Designing a nanobody against a Glycine WIYLD domain-containing protein

The target, from a WIYLD domain-containing protein of Glycine subgen. Soja: MHGITHMDAALDAMRPLGFRTQLILRTVNELLDELLQVYGGNQGWCFIEEAYYKLLMEALLSKQQGSAEYKVGMELTK

The starting binder, a 119-residue nanobody: QLQLVETGGGLVKPGGSLRLSCVVSGFTDSAGLDAWVRQAPGKELEWVSSIFLDDGHTYYEDSVKGRFTISTDNAKNTLYLQMSSLKPEDTAVYYCARLEVSYTPRVYWGQGTQVTVSS

Folding the sequences together gives this model.
Amino acid sequence: MHGITHMDAALDAMRPLGFRTQLILRTVNELLDELLQVYGGNQGWCFIEEAYYKLLMEALLSKQQGSAEYKVGMELTK
Amino acid sequence: QLQLVETGGGLVKPGGSLRLSCVVSGFTDSAGLDAWVRQAPGKELEWVSSIFLDDGHTYYEDSVKGRFTISTDNAKNTLYLQMSSLKPEDTAVYYCARLEVSYTPRVYWGQGTQVTVSS
């Protein structure tokens, strides 16, 4: 039995919620890149995982709503 | 844009206490985390503490556990770091940071506030 990677665990946690594999992979990588600024090294997985994947799930949810940032009307509510 | 402004730094004797504040203004996301990060003279940035925006779970670097407390006041859009039992090695510029996670995750930084712990 080989060990499970952090990415494997994230996929196992997020796929049952309906997120596609490629979306999960991309979003994790984006999060890790930003978390590096705050934590240094590879400590970002601790924050992705200890929050029970909360940050990852919220980022994935926003991406699935893809058109939300394209709602020009909300930005034009003057 | 989103702006973070720290206040509350200063000179304090070993064993003393200090409370840092970080006021957040501008457009905000409901998901993400706030953090305190410090940089001692000539050193790399060192993460100190984080708090999650939606549920308030907190995390601390080992060297500050039991001495520092991170908190928020959402009514004032303010992040706090209560520091006690301060030691000379806590001397640093302290930055607040916010990670927002909608669409493309992004970190926003404050300008920093100096904390000096010295006799």

The site is mostly helical. The target's Leu35, Val38, Tyr39, Phe47 and Leu55 offer hydrophobic surface, with Glu34, Glu50, Lys54 and Glu58 adding charge. The binder meets it with all three CDR loops and part of its framework. Numbering runs sequentially along each chain and follows no antibody scheme. Nothing here is measured: the structures and the effects on binding are all computed.

Against the starting design, the Ser102Gly + Tyr103Glu + Val107Thr mutant is predicted to be the weaker binder. In the original, binder Tyr103 makes backbone hydrogen bonds to target Ser62 and Lys63, and binder Val107 rests on target Glu34 and Val38. The mutant has no reliable pose, so the loss of aromatic and hydrophobic surface is only a possible cause.

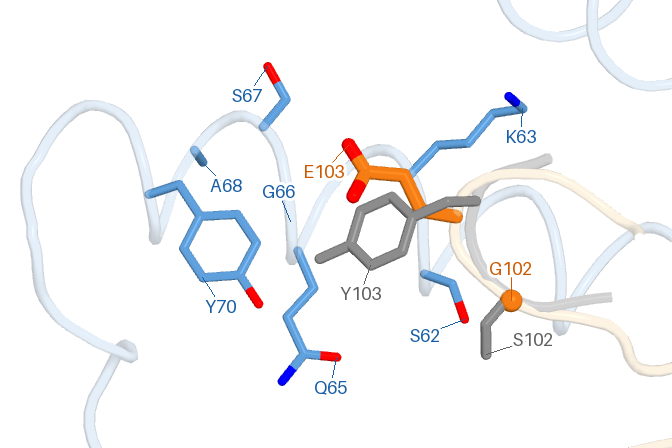
Tyr103Glu and Ser102Gly near target Ser62, Lys63 and Tyr70, with old side chains in gray, new ones in orange and target residues in blue. In every panel, a dashed line is a polar contact in that particular model; a bond that most other predictions lack is treated as absent in the text.

Gly32Ala + Tyr103Arg on the binder sends predicted binding down. Binder Gly32 originally just grazes target Leu55, while Tyr103 holds CDR3 against target Ser62 and Lys63. This mutant cannot be placed with confidence either, so contacts offer no way to divide the blame.

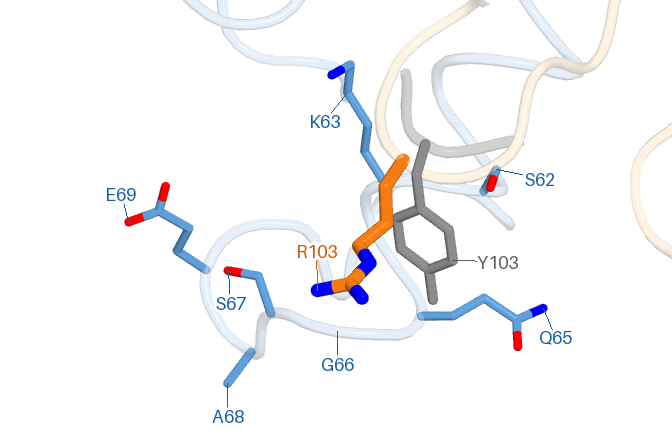
Tyr103Arg beside target Ser62, Lys63 and Gln65.

The Arg106Lys + Val107Phe mutant's modelled binding outperforms the starting design. Either residue at binder position 106 only brushes target Glu34. Phe107 keeps valine's backbone hydrogen bond to target Glu34 and its packing against Glu34 and Val38, and also reaches target Leu35, which binder Leu99 gives up. Binder Leu33 now meets target Tyr39 and Phe47. The larger ring plausibly fills the hydrophobic patch better, though its effect is not isolated. Both replacements carry forward.

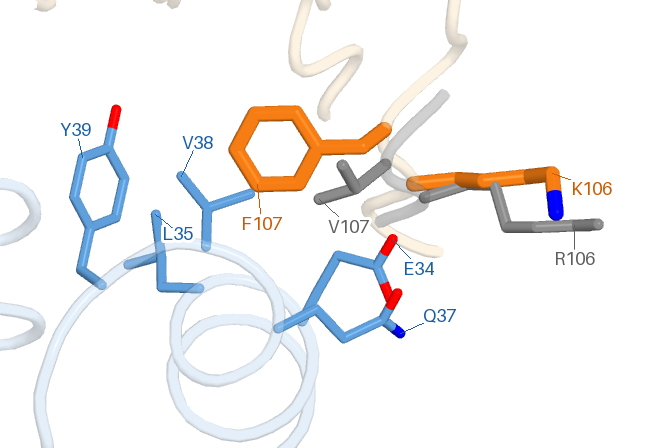
Val107Phe and Arg106Lys against target Glu34, Leu35 and Val38.

With Thr104Glu, the binder's predicted affinity rises, and the replacement is kept. The threonine lightly touches target Glu30, whereas the glutamate has no steady partner, and binder Phe52 loses its contact with target Phe47. The contacts do not explain this gain.

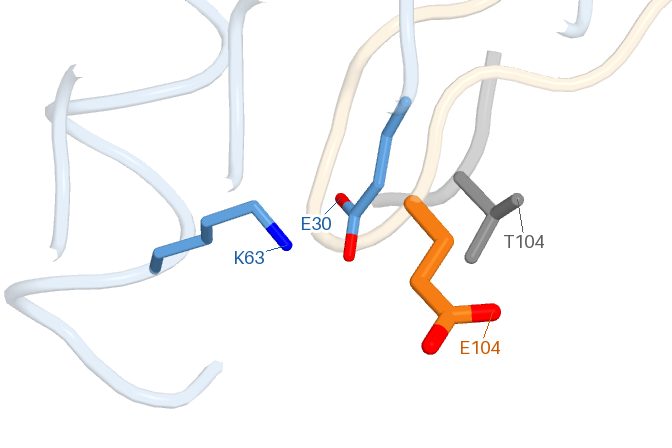
Thr104Glu with target Glu30 and Lys63.

The binder is altered by Ala31Leu, and its modelled grip loosens. Alanine fits against target Lys54 and Glu58; leucine exchanges that packing for a backbone hydrogen bond to Glu58. The spot may be too tight for a bigger side chain, and a salt bridge gained between binder Asp54 and target Lys54 does not make up the difference.

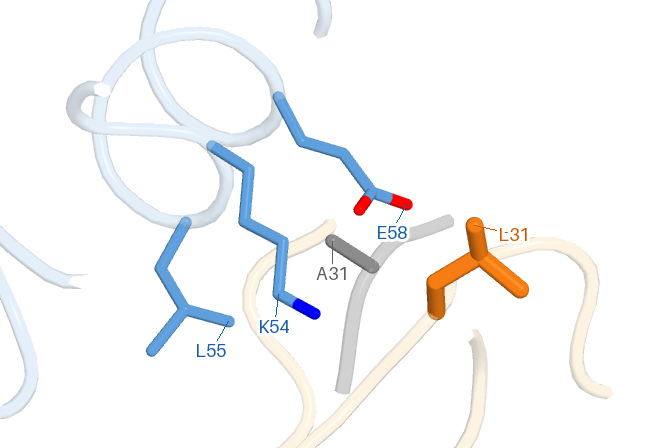
Ala31Leu beside target Lys54, Leu55 and Glu58.

Asp29Ile + Phe107Thr severely compromises predicted affinity. Binder position 29 has no stable target contact before or after. Thr107 keeps the backbone hydrogen bond to target Glu34 and adds a side-chain one, but loses the ring's packing on Glu34, Leu35 and Val38. That loss is the likelier cause, even though binder Leu99 takes over some of the surface.

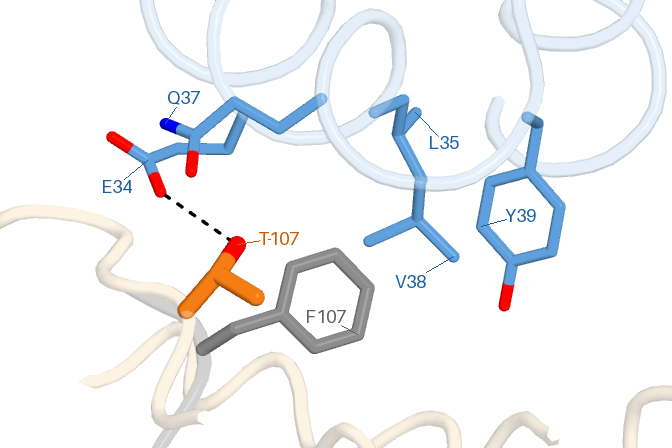
Phe107Thr against target Glu34, Leu35 and Val38.

Versus the best design so far, the Tyr103Thr mutant is predicted to be a far weaker binder. Tyrosine lies against target Lys63 and makes backbone hydrogen bonds to it and Ser62. Threonine retains only the bond to Lys63, and the pose shifts. Backbone bonds depend on how a loop sits, so the large ring may help hold CDR3 in position.

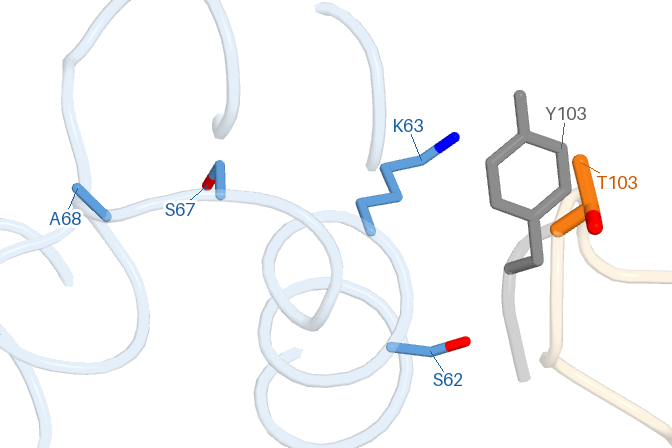
Tyr103Thr near target Ser62, Lys63 and Ser67.

Asp55His + Ser102Tyr + Pro105Ile on the binder sends predicted binding up. Asp55 sits close to the likewise negative target Glu50; histidine replaces that repulsion with a hydrogen bond and packing. Binder Tyr102 gains a backbone hydrogen bond to target Ser62, and Ile105 adds target Ala59 to proline's contacts with Glu30, Leu31 and Glu34. Any of these could contribute, and together they seem to outweigh losses such as binder Tyr103's backbone bond to target Lys63. All three replacements carry forward.

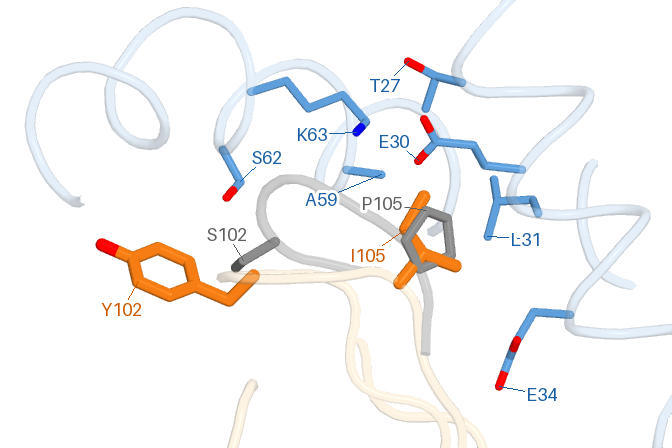
Pro105Ile and Ser102Tyr among target Glu30, Leu31, Glu34, Ala59 and Ser62.

The Phe52Leu + Tyr102Ile + Tyr103Val mutant's computed binding underperforms the best design so far. Leu52 still touches target Glu50 but misses Phe47, and Val103 lacks tyrosine's contact with target Tyr70. Ile102 trades the backbone bond to target Ser62 for packing on Glu58 and Ser62, while binder His55 loses its hydrogen bond to target Glu50. Lost aromatic contacts are a reasonable explanation, though no single replacement can be blamed.

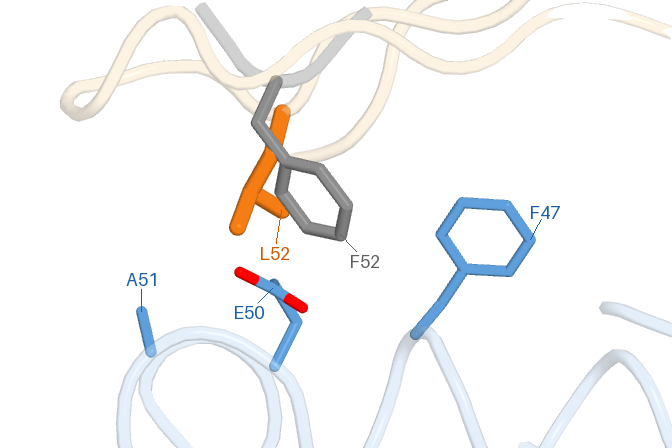
Phe52Leu beside target Phe47, Glu50 and Ala51.

When the binder takes on Phe52Met + Tyr103Arg + Glu104Thr, its expected affinity falls. Met52, like leucine, keeps target Glu50 and loses Phe47. Arg103 makes a backbone hydrogen bond to target Ser62 but leaves Tyr70. The missing rings may again matter, although Thr104, which has no steady contact, also undoes an earlier gain.

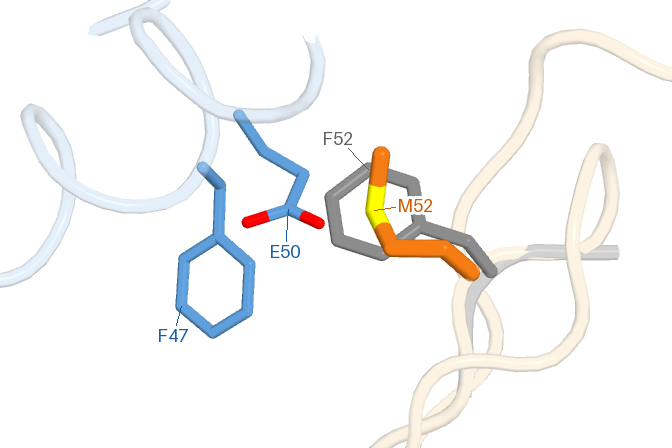
Phe52Met beside target Phe47 and Glu50.

The binder is altered by Tyr59Asn, which loosens its predicted grip. Tyrosine lies against target Phe47 and Glu50 and hydrogen-bonds to the glutamate. The shorter asparagine touches only Phe47, which suggests that this position needs tyrosine's reach to serve both an aromatic and an acidic neighbour.

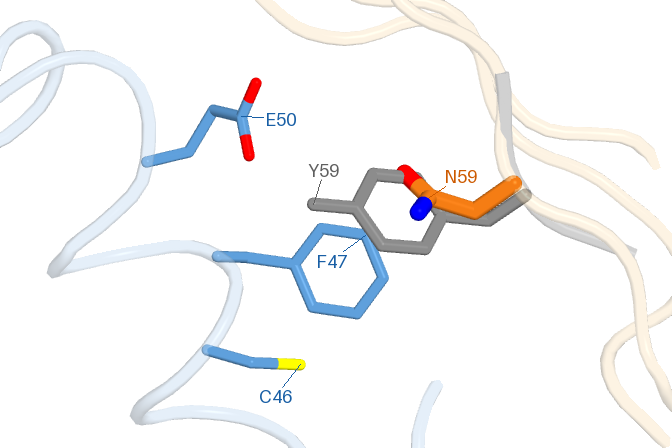
Tyr59Asn with target Cys46, Phe47 and Glu50.

Tyr102Gly + Tyr103Arg + Phe107Thr compromises modelled affinity. The backbone bond from binder position 102 to target Ser62 disappears, as does the packing of position 103 on target Tyr70. Thr107 again swaps hydrophobic contact for a hydrogen bond to target Glu34. Each replacement gives something up, and glycine may also make the loop floppier.

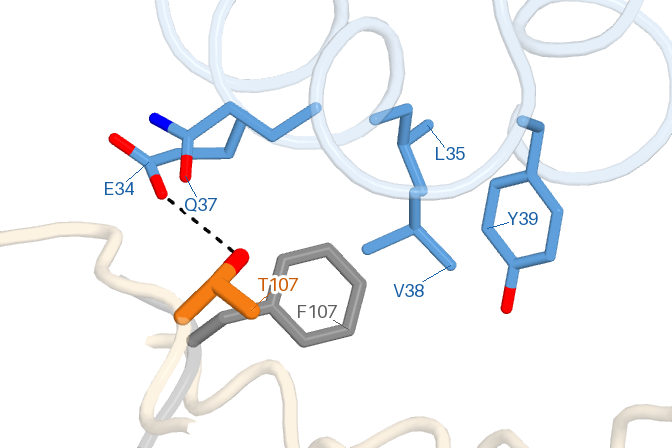
Phe107Thr near target Glu34, Leu35, Val38 and Tyr39.

Compared with the best design so far, the Ala35Phe + Val101Ile mutant is expected to bind more weakly. Ile101 touches the same target residues as valine: Leu55, Glu58 and Ala59. Binder Phe35 gains packing on target Val38 and Phe47, but target Tyr39 loses its contact with binder Leu33 and its hydrogen bond to binder Ser50. Binder Asp54 also ends up near the like charge of target Glu58. The added bulk may be pushing its neighbours out of place.

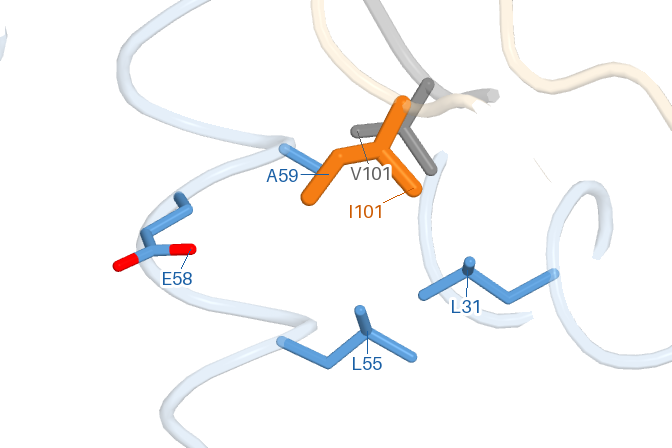
Val101Ile near target Leu55, Glu58 and Ala59, with the old binder laid onto the new pose.

Lys106Asn on the binder brings predicted binding down. Both residues only skim target Glu34, and binder Phe107 even gains contact with target Tyr39, so direct contacts do not account for the drop. Losing a positive charge near an acidic stretch of the target is one possibility.

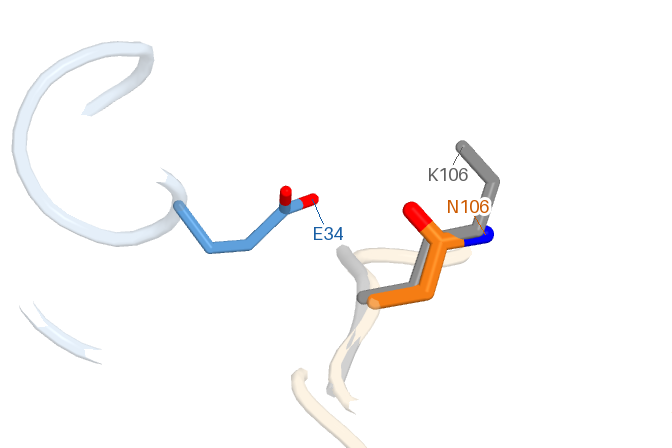
Lys106Asn beside target Glu34.

The Leu33Lys mutant's modelled binding falls far short of the best design so far. Lysine preserves leucine's packing on target Tyr39 and Phe47 and adds a hydrogen bond to Tyr39. The likely trouble is its charge: an ammonium group tucked among aromatic rings must shed water, at a cost that a hydrogen bond seldom repays.

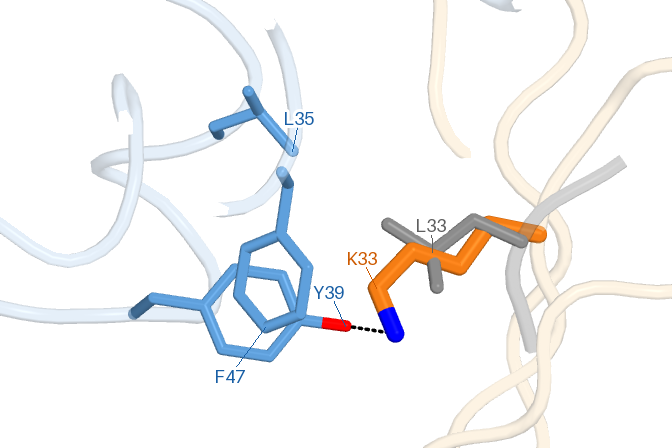
Leu33Lys among target Leu35, Tyr39 and Phe47.

With Ala31Gly + Ser50Lys, the binder's predicted affinity falls sharply. Beforehand, Ala31 touches target Glu58, and Ser50 nestles against target Tyr39 and hydrogen-bonds to it. No trustworthy pose emerges for the mutant. A long, charged lysine may not fit the serine's space, though losing alanine's methyl group could also contribute.

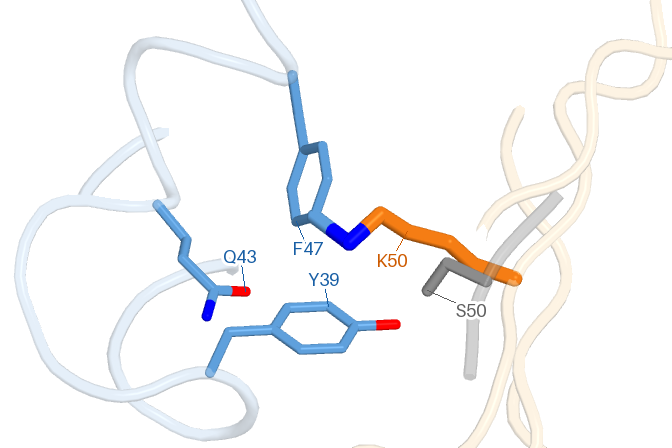
Ser50Lys near target Tyr39, Gln43 and Phe47.

The binder is altered by Lys106Arg + Phe107Thr, and its computed grip loosens. Position 106 stays positive and still just brushes target Glu34. Thr107 hydrogen-bonds to that glutamate but gives up the packing on it and on target Leu35 and Val38, again pointing to the missing ring as the probable cause.

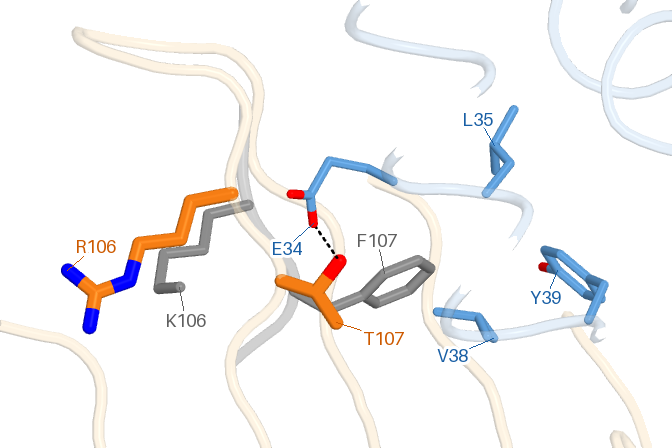
Phe107Thr and Lys106Arg against target Glu34, Leu35 and Val38.

The best design overall carries Asp55His + Ser102Tyr + Thr104Glu + Pro105Ile + Arg106Lys + Val107Phe. It is predicted to bind far better than the start, with moderate confidence in the modelled interface.

Its sequence: QLQLVETGGGLVKPGGSLRLSCVVSGFTDSAGLDAWVRQAPGKELEWVSSIFLDHGHTYYEDSVKGRFTISTDNAKNTLYLQMSSLKPEDTAVYYCARLEVYYEIKFYWGQGTQVTVSS

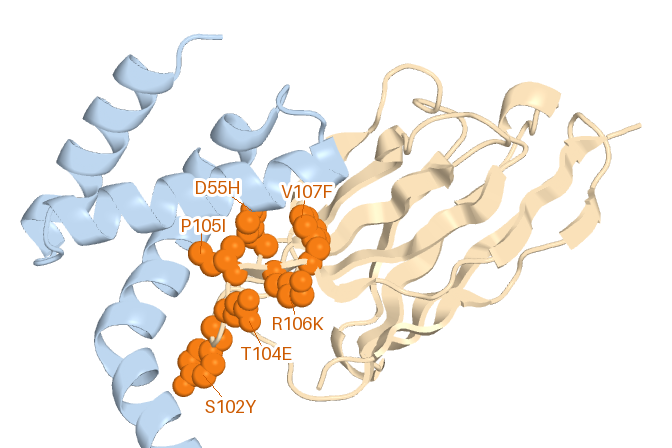
The whole final complex, with the target in pale blue, the binder in pale orange and side chains that differ from the start as orange spheres.

The predictions favor a binder that covers this target's hydrophobic patches with fitting, uncharged side chains. That means binder Phe107 on target Leu35 and Val38, binder Leu33 on target Tyr39 and Phe47, binder Val101 on target Leu55, and binder Ile105 on target Leu31 and Ala59. Around target Phe47 and Glu50, they favor rings and hydrogen-bond donors, supplied by the binder's Phe52, His55, His57 and Tyr59. They also favor tyrosine at binder position 103 and small residues at 31, 35 and 50. Single replacements support the binder's Ala31, Leu33, Tyr59 and Tyr103, as well as Glu104 and Lys106, which hardly contact the target; the other preferences are inferred from combined replacements or from contacts alone.

The same predictions argue against putting a charge on the target's aromatic patch, facing its Glu50 with an acid, crowding the binder's small positions, or trading broad hydrophobic packing for an extra hydrogen bond.